Reworking a Nanobody Against the SlyB Protein

The target is SlyB protein from Sphingobacteriaceae, and the site in question lies on its helices. The chemical problem is a mixed surface. Greasy residues such as I49, L144, I154, M155 and V158 sit among charged ones: K50, K141, K149 and K151 are positive, D148 negative. A binder must cover the first kind without burying charge badly, and offer the second kind suitable partners. The binder is a nanobody, which reaches its target mainly through three loops, CDR1 to CDR3. Every structure and every ranking here is the output of a computational model judging predicted interfaces; nothing has been measured. Residues are numbered sequentially along each chain.

Target sequence: MLKNKIKAALCAFTVTTLAFAGCASGQNYDTPADTVKLNKEYSELTSDIKDLNAKLVTAQNKTSGYQSKESSSARDAMSAAQESKETASTATNGNVSDSKKAMRQAKKANNKANEAEDAADDQKENSKDITDLNKKIEKKKERLSNLDKQKAAIMAQVASPTDN
Starting nanobody, the first current lead: QVQLQESGGGLVQPGGSLRLSCAASGSGFDLYVLGWYRQDPGKGRELVALINFLNSANYAGSVKGRFTISRDNAKNTVYLEMSSLKPEDTAVYYCNAYPYYDSPPFNLFWGQGTQVTVSS

1. The first mutant carries F to H at position 53 in CDR2, with P to Q at 104 and F to L at 106 in CDR3. It ranks about level with the current lead, which stays. In the lead, F53 packs against the target's Y42, P104 against P32, and F106 against P32, T35, M155 and V158. H53 keeps Y42 and adds a hydrogen bond to T46, while Q104 only grazes N39 and L106 keeps just V158. The binder also shifts in its predicted pose. The new polar contact may offset some of the lost greasy ones.

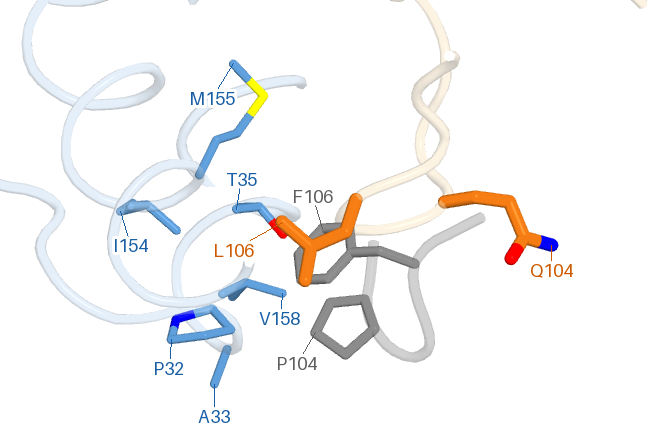
F106L and P104Q beside target residues P32, T35, M155 and V158, with the old side chains gray, the new ones orange and the target blue. Throughout, dashed lines are the polar contacts of just the one model drawn; the text counts only contacts that most of the models share.

2. Next come L to S at position 54 and N to W at 58, both in CDR2, and Y to T at 101 in CDR3. This mutant ranks far worse, and the lead is unchanged. L54 had packed on Y42 of the target, N58 on K149 and A152, and Y101 on N39, Y42 and S43, with a backbone hydrogen bond to N39 as well. The model finds no reliable placement for the mutant, so its contacts cannot say which mutation does the harm.

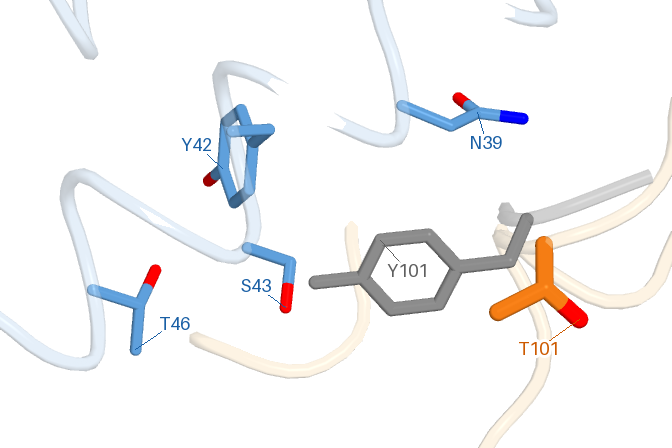
Y101T beside target residues N39, Y42, S43 and T46.

3. Two neighbors in CDR3 change here: S to D at position 103 and P to Q at 104. The mutant is a far poorer predicted binder, so the lead stays. S103 had lightly touched the target's T35, V36 and N39; D103 holds no steady contact. Q104 swaps the packing on P32 for a glancing touch on N39. The pose moves, and R45 loses its backbone hydrogen bond to S160. Since P104Q also appeared in the first mutant, which held level, S103D is the likelier culprit, though the two were never separated.

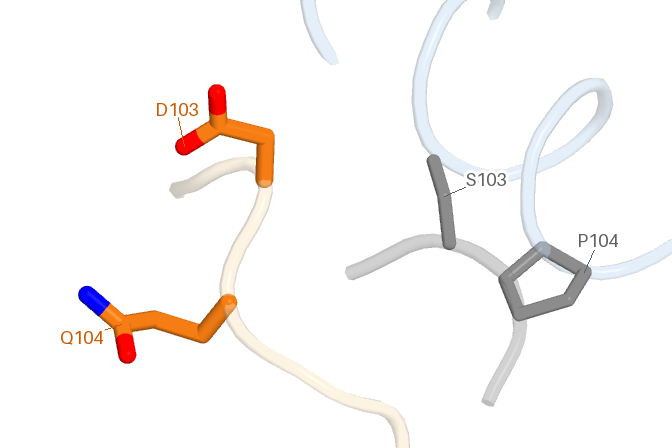
S103D and P104Q, with the old binder laid onto the new pose and no target residue close enough to be drawn.

4. This mutant alters CDR2 alone, with N to E at position 52, F to M at 53 and S to R at 56. It ranks worse than the current lead, which is kept. N52 had hydrogen-bonded to the target's Y42 and D148, and S56 to D148. Now E52 brings a negative charge close to the negative D148, whereas R56 forms a salt bridge with that same residue. M53 finds no lasting partner, and L54 lets go of Y42. Repulsion between E52 and D148 may outweigh what R56 gains.

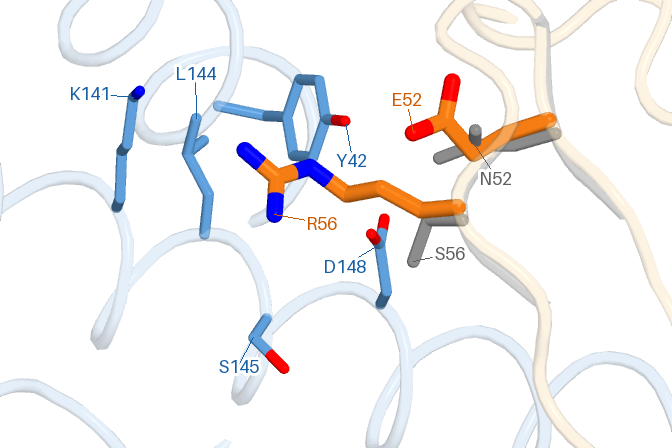
S56R and N52E beside target residues Y42, L144, S145 and D148.

5. S to L at position 103 and F to T at 106 place a greasy side chain and a smaller, more polar one in CDR3. Predicted binding drops far below that of the lead, which remains. L103 does pack on the target's N39, but T106 loses every steady contact F106 had with P32, T35, M155 and V158. The pose shifts, and N52 gives up its hydrogen bond to Y42. Threonine is probably too small and polar to replace phenylalanine's greasy cover, though L103 may share the blame.

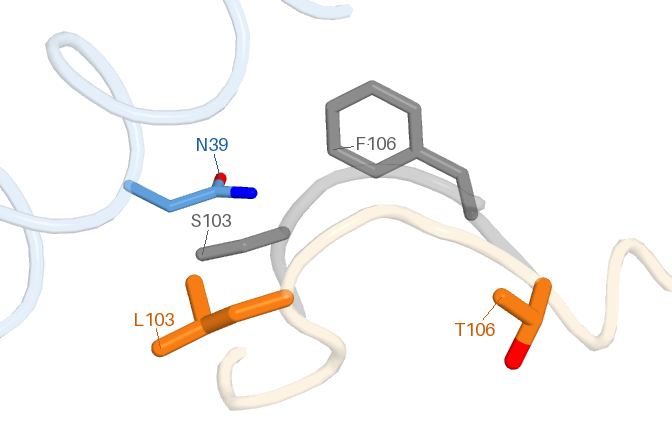
F106T and S103L near target residue N39, with the old binder laid onto the new pose.

6. Here N to D at position 52 in CDR2 joins Y to N at 98 in CDR3. The mutant ranks far worse, leaving the lead in place. N52 hydrogen-bonds to the target's Y42 and D148 in the lead, and Y98 packs on M155. No trustworthy pose emerges for the mutant, so the new contacts are unknown. A negative D52 would plausibly be unwelcome near D148, but the loss of Y98's ring could matter too.

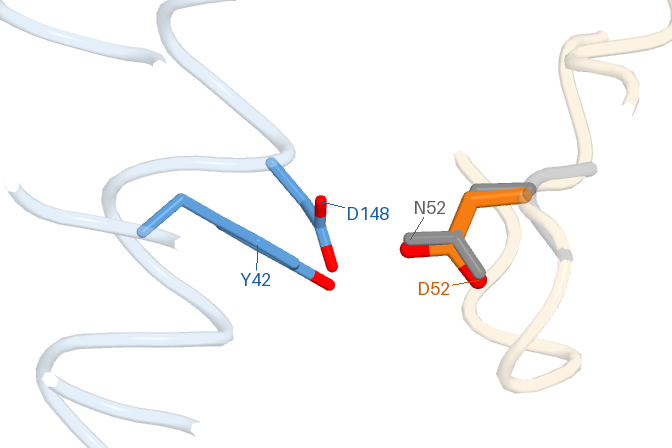
N52D near target residues Y42 and D148, with the variant laid onto the earlier design's pose.

7. The mutations are S to G at position 56 in CDR2, with Y to R at 100 and L to S at 108 in CDR3. This mutant ranks better and becomes the current lead. S56 and Y100 had both hydrogen-bonded to the target's D148, and L108 had packed on V158 and A159. Those contacts go, yet R100 still packs on Y42 and keeps its backbone hydrogen bond to K151. The pose shifts, bringing V33 and L50 against D148 and F53 against T46. The contacts do not plainly explain the gain, and no single mutation can claim it.

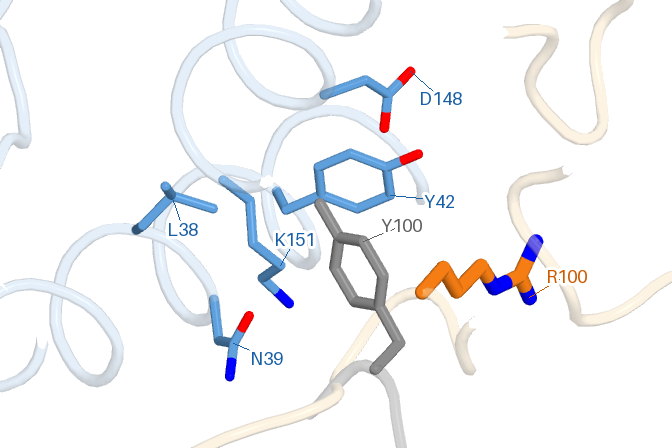
Y100R beside target residues L38, N39, Y42, D148 and K151.

8. Built on the new lead, this mutant has Y to G at position 101, D to A at 102 and F to L at 106, all in CDR3. It is predicted to diminish binding, so the lead holds. G101 keeps the backbone hydrogen bond to the target's N39 but loses the packing on N39, Y42 and S43. A102 retains its backbone hydrogen bonds to N39 and K151. L106 drops the contacts F106 had with T35, I154, M155 and V158. Lost side-chain bulk at 101 and 106 is a reasonable explanation, with the shares unknown.

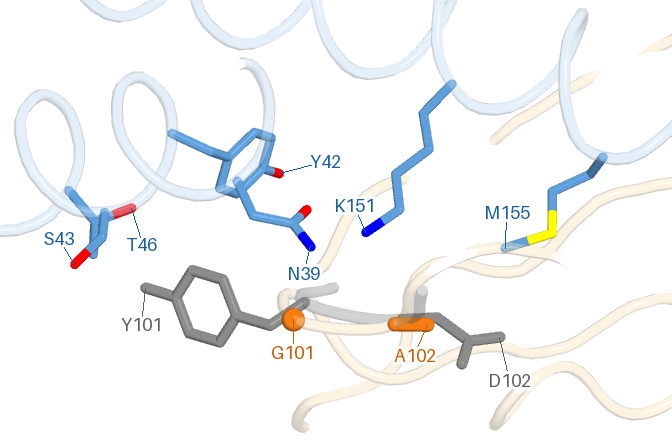
Y101G and D102A beside target residues N39, Y42, S43 and K151.

9. L to A at position 54 in CDR2 is combined with Y to R at 98 and Y to H at 101 in CDR3. The result is a near tie, and the current lead is retained. A54 touches the target's K141 in place of I49 and L144. R98 still packs on M155 but loses K151 and the side-chain hydrogen bond to the backbone of D148. H101 keeps only the backbone hydrogen bond to N39. With so many contacts thinned, the contacts do not explain why the ranking holds.

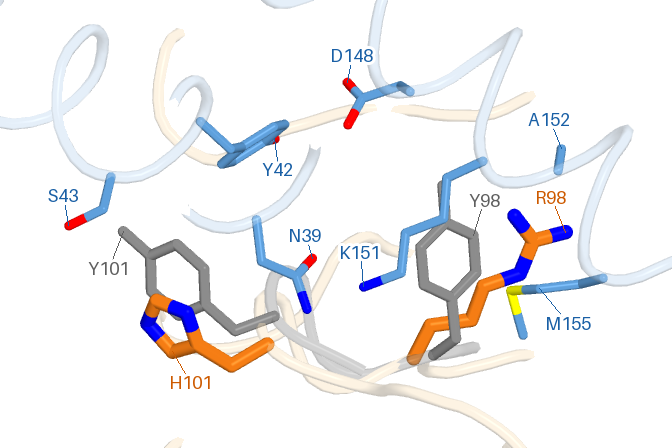
Y98R and Y101H beside target residues N39, Y42, D148, K151 and M155.

10. Three bulky side chains arrive together: N to I at position 52 and F to W at 53 in CDR2, and D to W at 102 in CDR3. The mutant ranks far worse and the lead stands. N52 had hydrogen-bonded to the target's S145 and D148, F53 had packed on Y42, T46 and L144, and the backbone of D102 had bonded to N39 and K151. The mutant has no dependable predicted pose. Isoleucine's side chain cannot hydrogen-bond as asparagine's does, which may be part of the trouble.

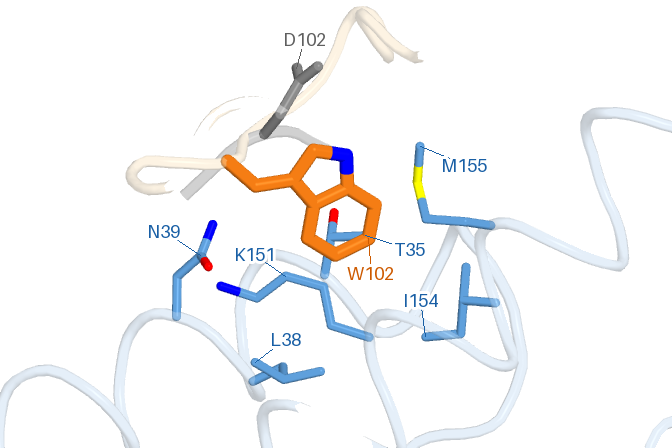
D102W beside target residues T35, N39, K151, I154 and M155.

11. L to K at position 54 in CDR2 is paired with S to D at 103 in CDR3. Predicted binding falls a long way, and the lead does not change. L54 had packed on the target's I49 and L144, and S103 had hydrogen-bonded to N39. The model cannot settle on a pose for the mutant. A charged lysine suits greasy I49 and L144 poorly, while S103D also featured in an earlier mutant that ranked far worse; either or both could be responsible.

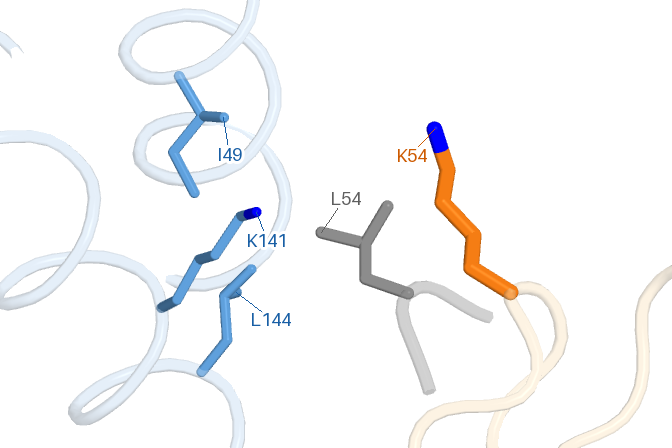
L54K beside target residues I49, K141 and L144.

12. CDR3 takes all three mutations: Y to F at position 98, P to D at 104 and F to L at 106. This is a poorer predicted binder than the lead, which is kept. F98 still packs on the target's K151 and M155, but without its hydroxyl it loses the hydrogen bond to the backbone of D148. D104 gives up P32 and T35, and L106 moves onto those two residues, leaving I154, M155 and V158. Backbone hydrogen bonds from R100 and Y101 also vanish. Swapping greasy contacts for a charge at 104 may contribute.

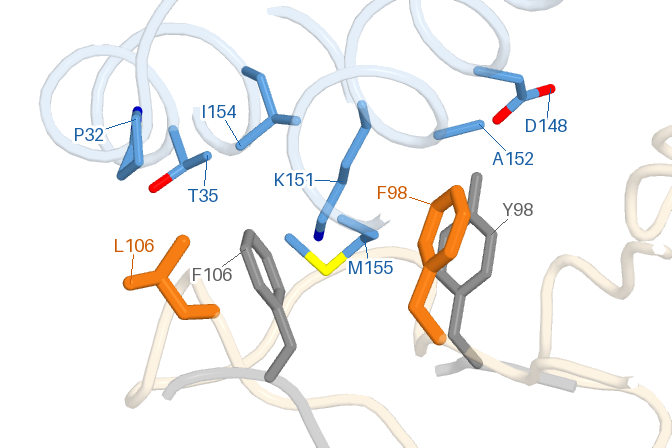
F106L and Y98F beside target residues P32, T35, D148, K151 and M155.

13. Two phenylalanines enter, through L to F at position 54 in CDR2 and R to F at 100 in CDR3. The mutant ranks better and is the new current lead. F54 packs on the target's T46, I49, K50, K141 and L144, a wider reach than L54 had. F100 packs on Y42 and S43 and keeps the backbone hydrogen bond to K151. F53 loses its contacts with Y42, T46 and L144 in exchange. The larger greasy surface probably helps, but the two mutations are not separated.

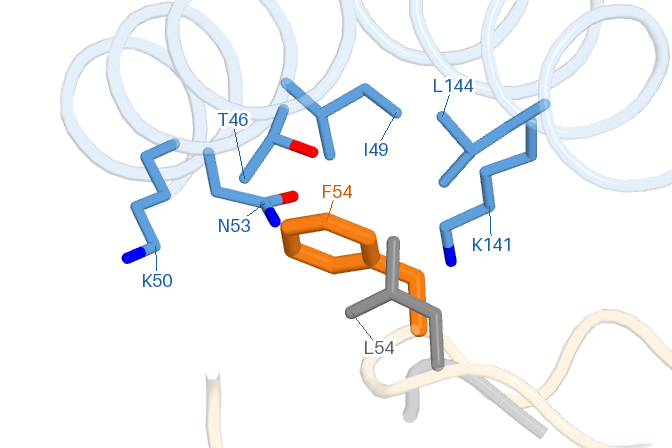
L54F beside target residues T46, I49, K50, K141 and L144.

14. Working from that lead, this mutant combines L to T at position 50 in CDR2 with Y to I at 101 and F to Y at 106 in CDR3. It ranks worse, so the lead remains. T50 hardly meets the target's D148, on which L50 had packed. I101 preserves the backbone hydrogen bond to N39. Y106 exchanges T35, I154, M155 and V158 for V36, and the shifted pose costs F100 its backbone hydrogen bond to K151. Tyrosine's added hydroxyl may fit that greasy patch poorly.

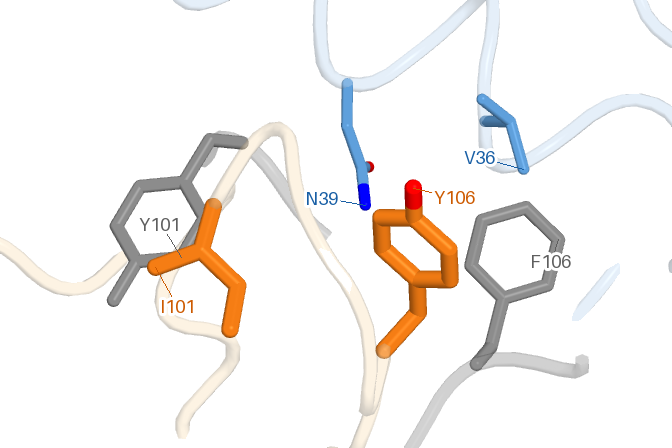
F106Y and Y101I near target residues V36 and N39, with the old binder laid onto the new pose.

15. The mutations are N to H at position 58 in CDR2 and P to E at 99 in CDR3. This mutant ranks far worse, and the current lead is unchanged. On paper H58 looks well connected, with hydrogen bonds to the target's S145 and D148 and packing on K149. E99 has no steady contact, where P99 had only brushed K151. The pose shifts, and F54 loses K50 and K141. These changes do not account for so large a drop.

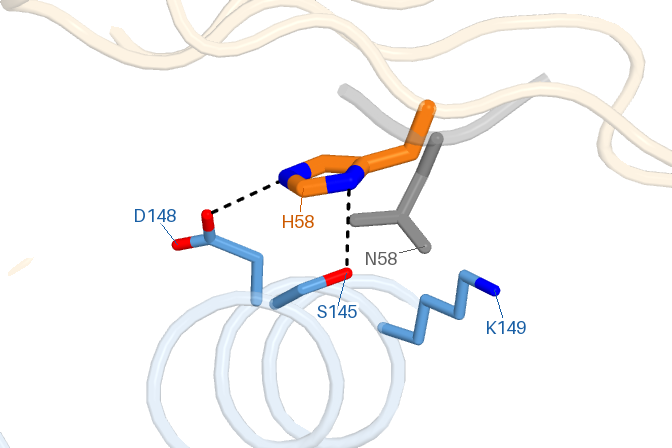
N58H beside target residues S145, D148 and K149.

The best design overall is therefore the mutant from paragraph 13, which differs from the start by L54F, S56G, Y100F and L108S. The model has moderate confidence in its interface, which also includes a predicted salt bridge from D30 in CDR1 to the target's K50.

Final nanobody: QVQLQESGGGLVQPGGSLRLSCAASGSGFDLYVLGWYRQDPGKGRELVALINFFNGANYAGSVKGRFTISRDNAKNTVYLEMSSLKPEDTAVYYCNAYPFYDSPPFNSFWGQGTQVTVSS

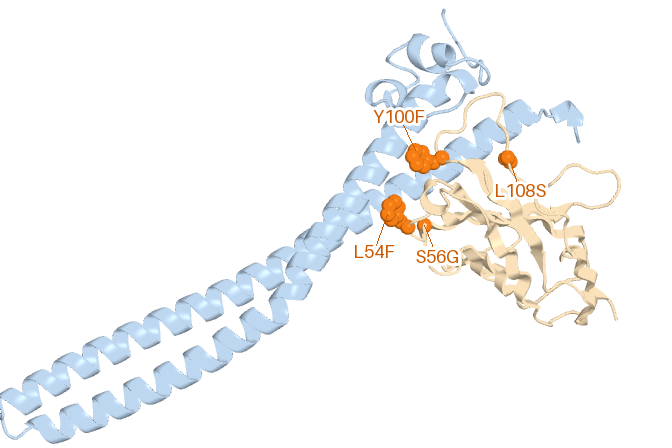
The whole final complex, with the target pale blue, the binder pale orange and the side chains that differ from the start shown as orange spheres.

What does this target want from a binder? The predictions favor large greasy side chains at two places. At 106, phenylalanine covers T35, I154, M155 and V158; leucine held level once but ranked worse twice, and threonine and tyrosine also came with losses. At 54, phenylalanine spans I49, L144 and their neighbors; alanine was tolerated once, while serine and lysine sat in mutants that fell far. Position 100 favors a side chain that packs on Y42, with phenylalanine in the best design, although arginine also came with a gain.

Near D148, the predictions favor a neutral, hydrogen-bonding asparagine at 52. Glutamate, aspartate and isoleucine all came with losses, so added negative charge there looks risky. Asparagine at 58 is also best kept, since tryptophan and histidine both accompanied large drops.

Along CDR3, backbone hydrogen bonds from 100, 101 and 102 reach N39 and K151. The one at 101 can survive a changed side chain, but that alone does not secure a good ranking. Serine at 103 is the safer choice: aspartate twice and leucine once came with large losses. Proline at 104 is favored over aspartate, with glutamine uncertain. Nearly all these mutations were tried in company, so each preference is a prediction to test singly, not a settled rule.